# A nanobody loop along the strand of a PqqD family protein

A phenylalanine sat in the middle of the site on this target, a PqqD family protein. It projected from a strand whose backbone was open to hydrogen bonding, next to helices that offered more hydrophobic surface.

Target sequence: MLPRPSESAIFRALPEGGVLFSTTSEVYFGVNTVGARIWELLPPATRTFDELCAALVADYSDVSAEVVRGDARRFLEQLAANGLVTPPRPEDDASDATRP

Starting nanobody (VHH): QVQLVESGGGLVQAGGSLRLSCAASGNLSNIKSVGWYRQTPGSQRELVATIAARNGVLAGNTNYVDSVKGRFTISGDNAKNTVYLQMSSLKPEDTAVYYCNLVKDGTPLMQWASYWGQGTQVTVSS

Every structure and binding outcome here was predicted by computer from a modelled interface, and none was measured. Residues are numbered sequentially along each chain, without an antibody numbering scheme.

That phenylalanine, the target's F29, touched M110, W112 and A113 in the binder's CDR3 loop. The loop ran along the strand, making backbone hydrogen bonds to target Y28, G30 and N32, while binder T107, L109 and M110 reached the helices. A script made each candidate by mutating the parent sequence, meaning the best design up to that point.

## The backbone pairing at target Y28

The first candidate changed S to M at position 114, and predicted binding was stronger. Both residues made the same backbone hydrogen bond with target Y28, so the contacts did not explain the gain. Methionine may have suited the extended backbone better. M114 was carried forward.

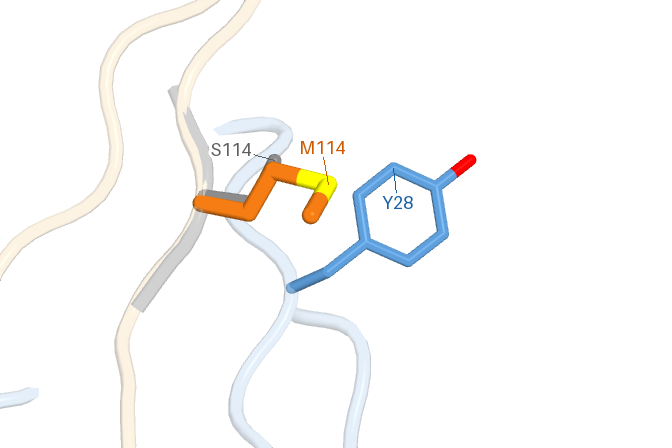
S to M at position 114 beside target Y28, with the old side chain in gray, the new one in orange and the target in blue. In every panel, a dashed line is a polar contact in that particular model; only those that persist from model to model count as bonds in the text.

Next came L to F at position 58, G to I at 106 and M back to S at 114, which together were expected to hurt badly. Position 58, in CDR2, had no stable target contact either way, I106 gained contact with target Q78, and S114 kept the backbone pairing. Undoing the earlier gain probably contributed, though its share could not be separated. The parent sequence stayed.

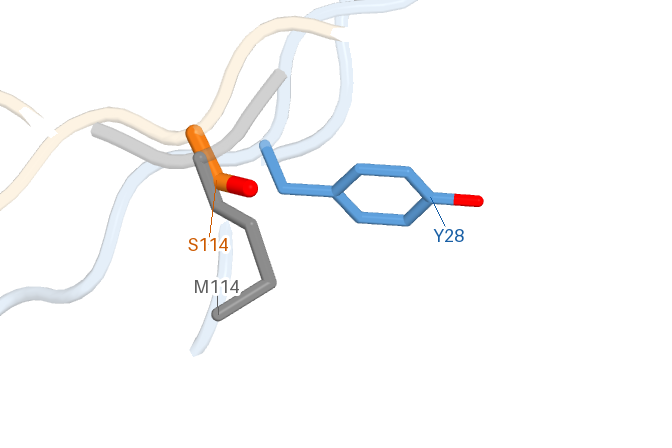
M to S at position 114, next to target Y28.

## The strand face around target F29

A candidate with P to T at position 108, W to F at 112 and Y to P at 115 was predicted to bind far more weakly. It could not be placed reliably on the target and was dropped. In the parent sequence, P108 had bonded through its backbone to target N32, W112 had covered target V19, Y28, F29 and G30, and Y115 had rested on target V27. Any of these could have been disturbed.

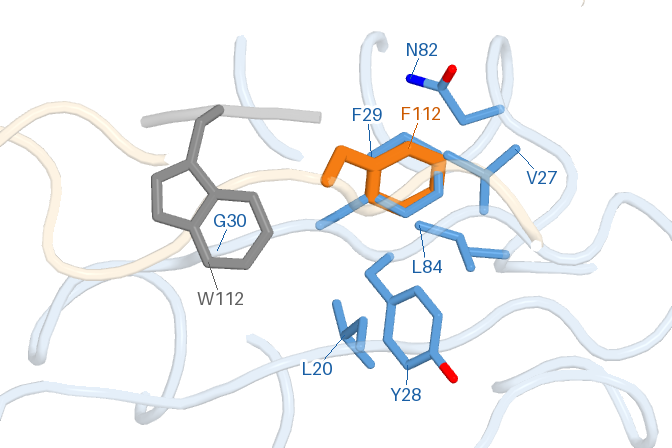
W to F at position 112, overlaid on the parent's pose near target Y28, F29 and G30.

Combining P to N at position 108, M to W at 110 and M to F at 114 was predicted to be very damaging, and the set was discarded. No dependable binding arrangement emerged. M110 had nestled among target F29, F75, Q78 and L79, where strand met helix. A rigid tryptophan may not have fitted where flexible methionine did, but it was never tried alone.

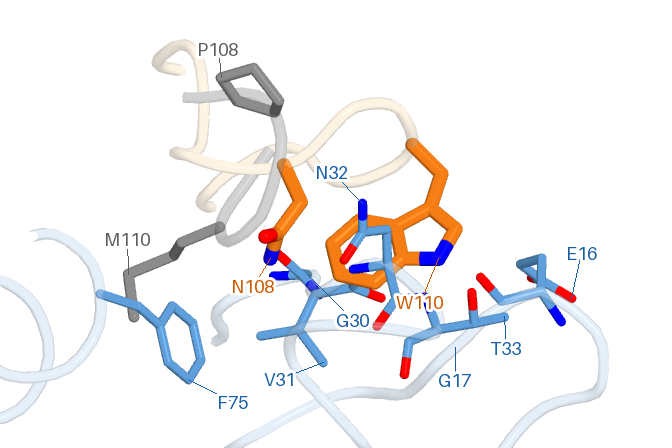
M to W at position 110 and P to N at 108, overlaid on the parent's pose near target G30, N32 and F75.

On its own, W to M at position 112 was predicted to diminish binding greatly. The binder's placement became uncertain. Tryptophan had spread a broad, flat ring system over the target's strand and V19, and a thin methionine, although hydrophobic, probably could not cover that surface. W112 stayed.

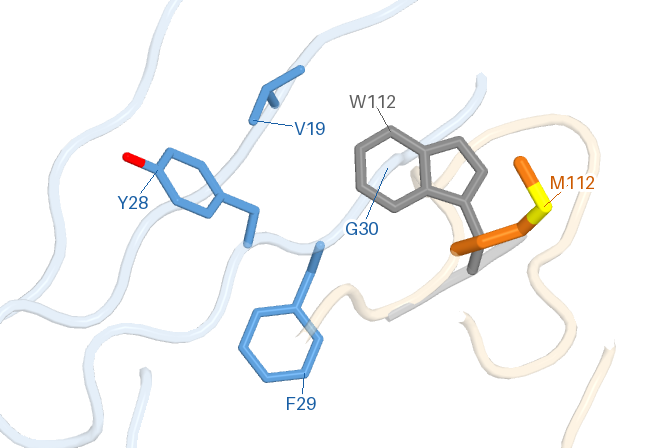
W to M at position 112, overlaid on the parent's pose with target V19, Y28, F29 and G30.

## The helices around target V34, F75 and Q78

Changing L to Y at position 109 made predicted binding much weaker. Leucine had lodged against target V34, D71 and F75 while its backbone paired with target N32. The tyrosine variant had no trustworthy pose and was set aside. Its long ring and polar hydroxyl were probably a poor match for this recess between helices.

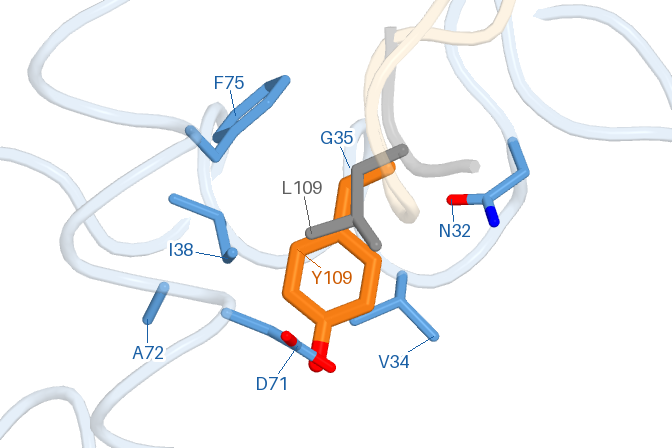
L to Y at position 109, among target N32, V34, D71 and F75.

The next candidate carried S to E at position 33, A to S at 52 and L to I at 109, and was predicted to bind more tightly. Binder positions 33 and 52, in CDR1 and CDR2, made no lasting target contact before or after. I109 kept all of leucine's contacts and also pressed against target N32. Its branch nearer the backbone offered a plausible explanation, though the other mutations may have acted indirectly. All three entered the parent sequence.

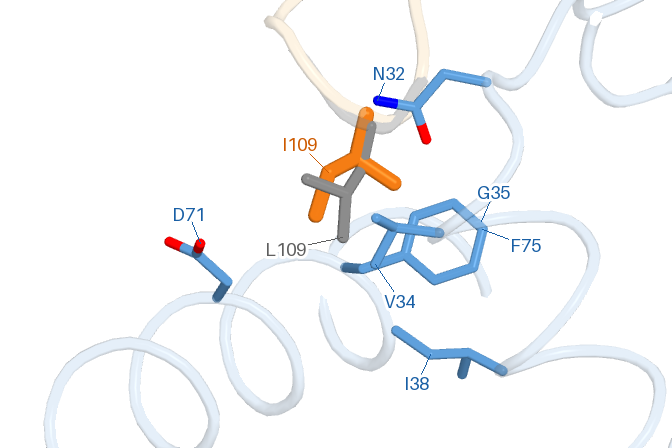
L to I at position 109, with target N32, V34, D71 and F75.

Together, T to I at position 107, I to S at 109 and Y to R at 115 were expected to hurt severely, and none was kept. The complex could not be modelled with confidence. Isoleucine lacked the hydroxyl with which T107 could hydrogen-bond to target Q78, serine offered little to fill the recess, and arginine brought charge to a position facing target V27. Each was a possible cause.

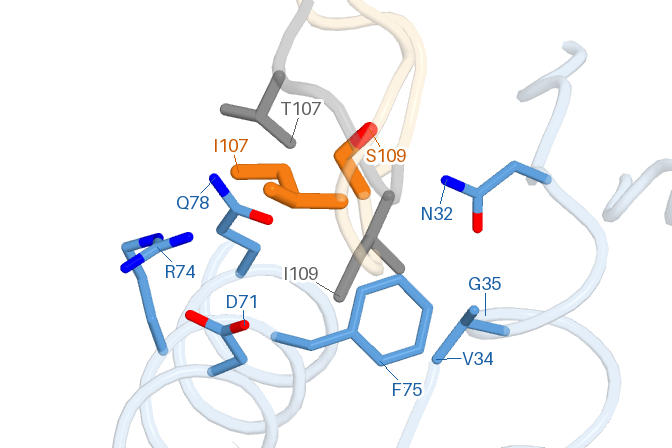
I to S at position 109 and T to I at 107, near target V34, F75 and Q78.

A single mutation, T to D at position 107, was predicted to be tolerated, leaving binding about the same. Aspartate preserved a hydrogen bond to target Q78 and formed a salt bridge with target R74, but gave up threonine's close packing against Q78. The gain and loss may have cancelled out, and the parent sequence kept T107.

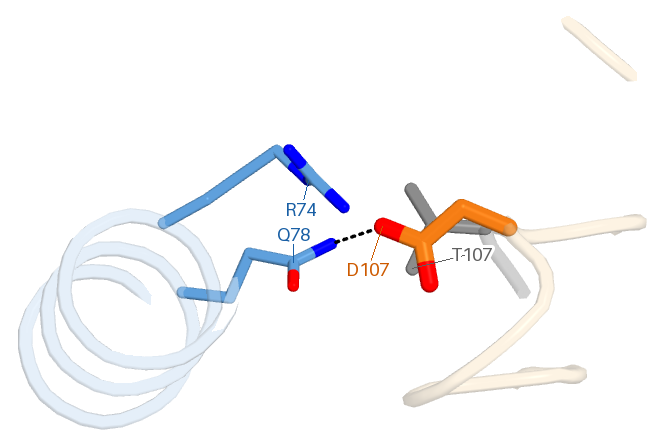
T to D at position 107, beside target R74 and Q78.

Predicted binding fell sharply with I to V at position 109, M to Q at 114 and Y to L at 115. The binder adopted a different pose: V109 moved to target V67, Q114 paired with target N32 instead of Y28, and L115 lay among target F29, F75, Q78, L79 and L84. These new contacts apparently did not make up for losing the original alignment, and the candidate was dropped.

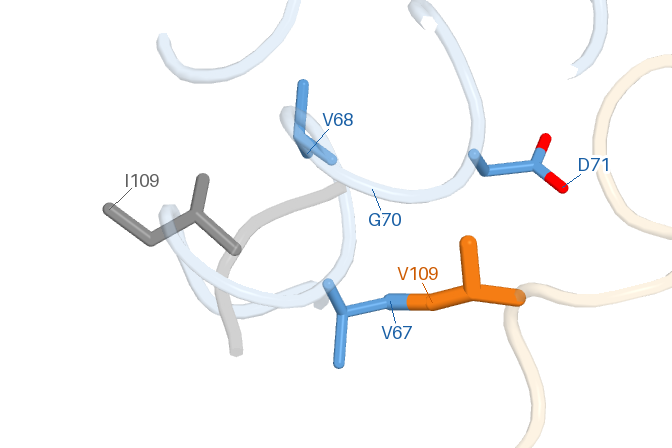
I to V at position 109, with the old binder overlaid on the new pose near target V67 and D71.

## From target V19 across to Q78

With only W to F at position 112, the nanobody was predicted to bind more weakly. Phenylalanine held on to target F29 and G30, including the backbone bond, but no longer reached V19 or Y28. Binder T107 also lost its packing against target Q78. The smaller ring seemed to do only part of the job, so tryptophan remained.

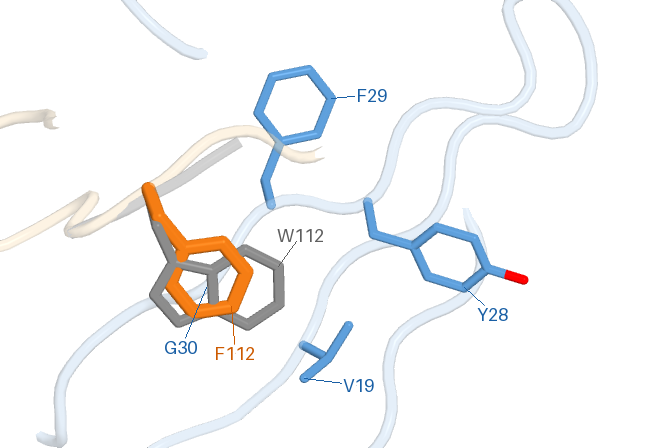
W to F at position 112, against target V19, Y28, F29 and G30.

Mutating T to R at position 107 was predicted to be highly damaging. Arginine only grazed target Q78, the hydrogen bond disappeared, and binder I109 no longer pressed against target N32. Since aspartate had been tolerated, arginine's length or its positive charge near target R74 may have been the trouble. T107 was retained.

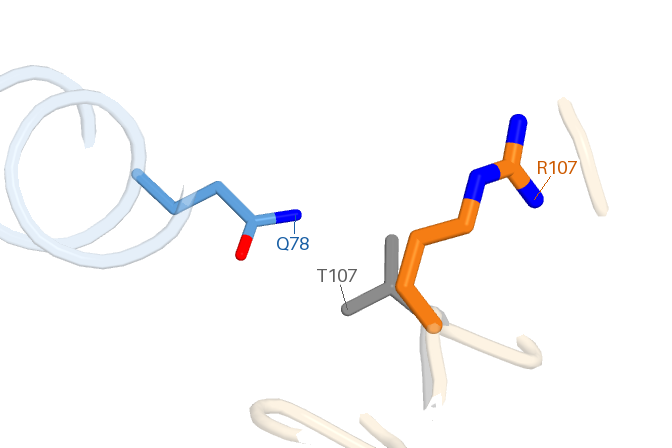
T to R at position 107, beside target Q78.

Changing W to L at position 112 left predicted binding far weaker, and the mutation was rejected. No convincing pose replaced the one in which tryptophan had covered the strand. Leucine and methionine had both fared worse than phenylalanine, suggesting that this surface favored a flat aromatic ring, preferably a large one.

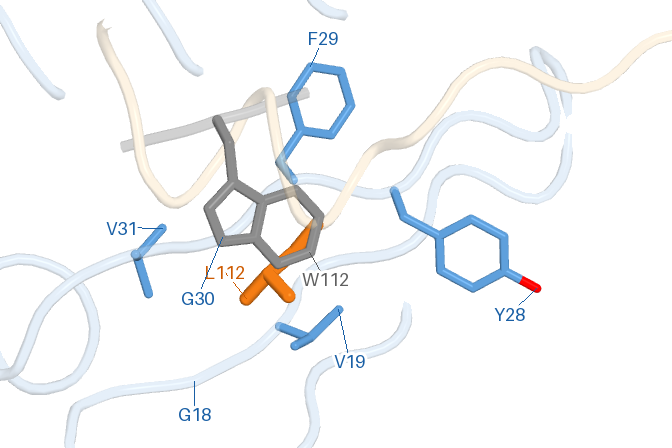
W to L at position 112, overlaid on the parent's pose with target V19, Y28, F29 and G30.

## The loop at target N32

A candidate bearing P to G at position 108, I to R at 109 and Y to S at 115 was predicted to bind much more weakly. Its position on the target was unresolved, and it was not kept. Glycine may have loosened the binder near target N32, arginine would have brought a long, charged chain to the mostly hydrophobic recess, and serine had little surface to offer target V27.

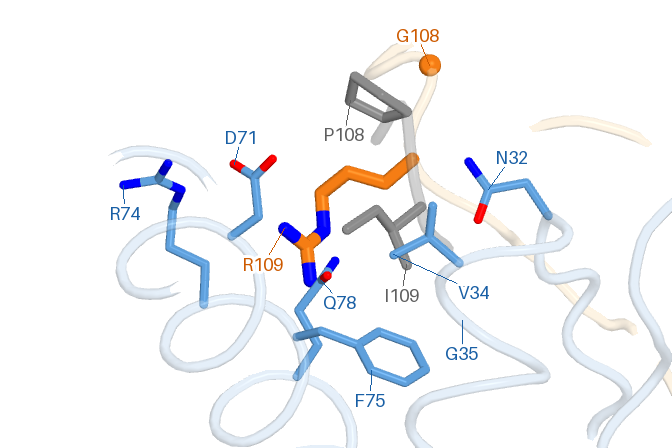
I to R at position 109 and P to G at 108, overlaid on the parent's pose near target N32, V34, D71 and F75.

The combination of V to R at position 57, G to L at 106 and P to E at 108 was predicted to boost binding. Position 57, in CDR2, still had no consistent target contact. L106 brushed target Q78, which glycine had not, and E108 kept proline's backbone hydrogen bond to target N32. Such small contact changes left the gain unexplained, though loop shape or charge may have mattered. This candidate became the parent sequence.

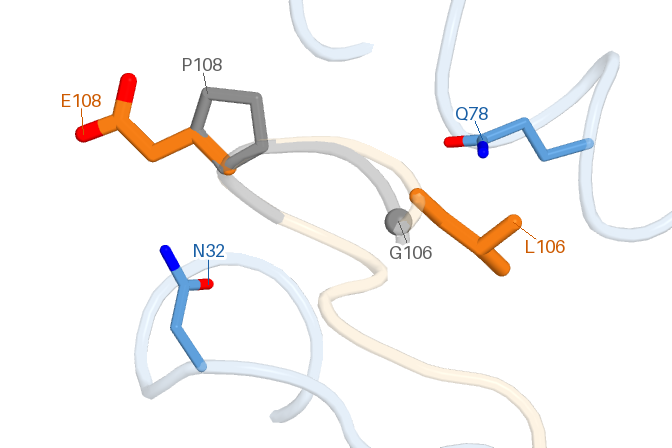
P to E at position 108 and G to L at 106, with target N32 and Q78.

## The strand at target V27

Changing L to I at position 106, M to I at 114 and Y to I at 115 was expected to hurt greatly. I106 lightly touched target F29 and Q78, I114 still paired with target Y28, and I115 still met target V27. Binder T107 lost its packing against target Q78, but the contacts hardly accounted for so large a drop. The added branching near the backbone may have strained the loop. The parent sequence stood.

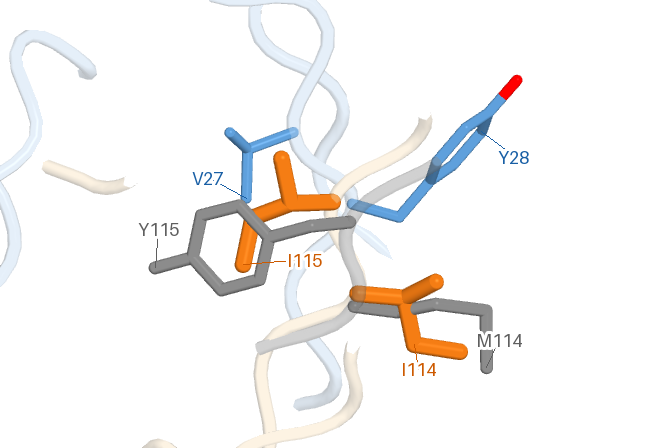
M to I at position 114 and Y to I at 115, beside target V27 and Y28.

Another candidate joined I to V at position 109, A to P at 113 and Y to G at 115, and predicted binding was far weaker. It yielded no reliable pose and was discarded. Valine would have filled less of the recess, and glycine had no side chain for target V27. Proline, replacing the alanine against target F29, may have distorted the paired backbone.

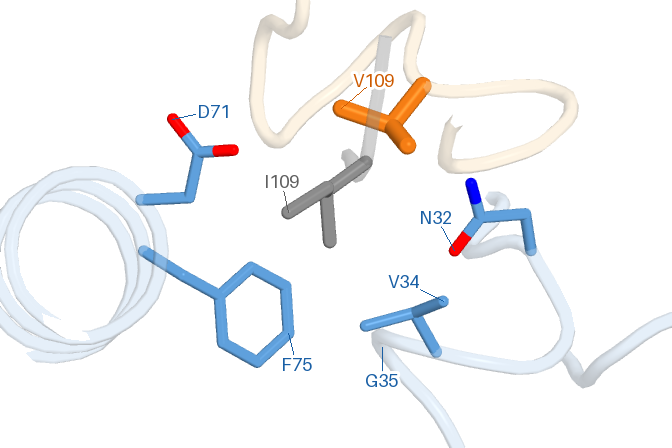
I to V at position 109, among target N32, V34, D71 and F75.

## The whole interface

The best design overall was the candidate that introduced R57, L106 and E108, having inherited E33, S52, I109 and M114. Its interface was modelled with confidence, and it was predicted to bind far more tightly than the starting nanobody.

Final sequence: QVQLVESGGGLVQAGGSLRLSCAASGNLSNIKEVGWYRQTPGSQRELVATISARNGRLAGNTNYVDSVKGRFTISGDNAKNTVYLQMSSLKPEDTAVYYCNLVKDLTEIMQWAMYWGQGTQVTVSS

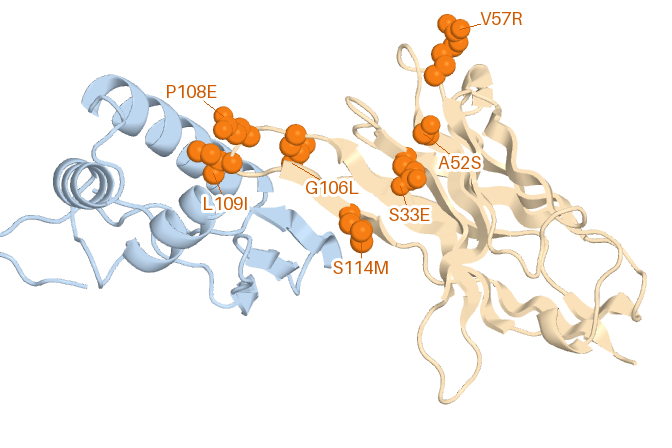
The final complex, with the target in pale blue, the binder in pale orange and side chains that differ from the start as orange spheres.

The predictions favored an extended CDR3 whose backbone paired with target Y28, G30 and N32 through binder positions 114, 112, 111 and 109. The clearest side-chain preference was for tryptophan at 112, spanning the target's strand and V19. Position 109 suited a medium-sized aliphatic residue, isoleucine or leucine, and 107 suited a short polar one, threonine or aspartate, able to hydrogen-bond to target Q78. Methionine was preferred to serine at 114. Binder M110, A113 and Y115 supplied hydrophobic contacts that looked worth keeping, although they were only ever changed alongside other residues.

The predictions argued against smaller or nonaromatic residues at 112, tyrosine at 109 and arginine at 107. Less directly, combined mutations counted against small or charged residues at 109, extra bulk at 110, and proline or glycine along the binder's paired strand.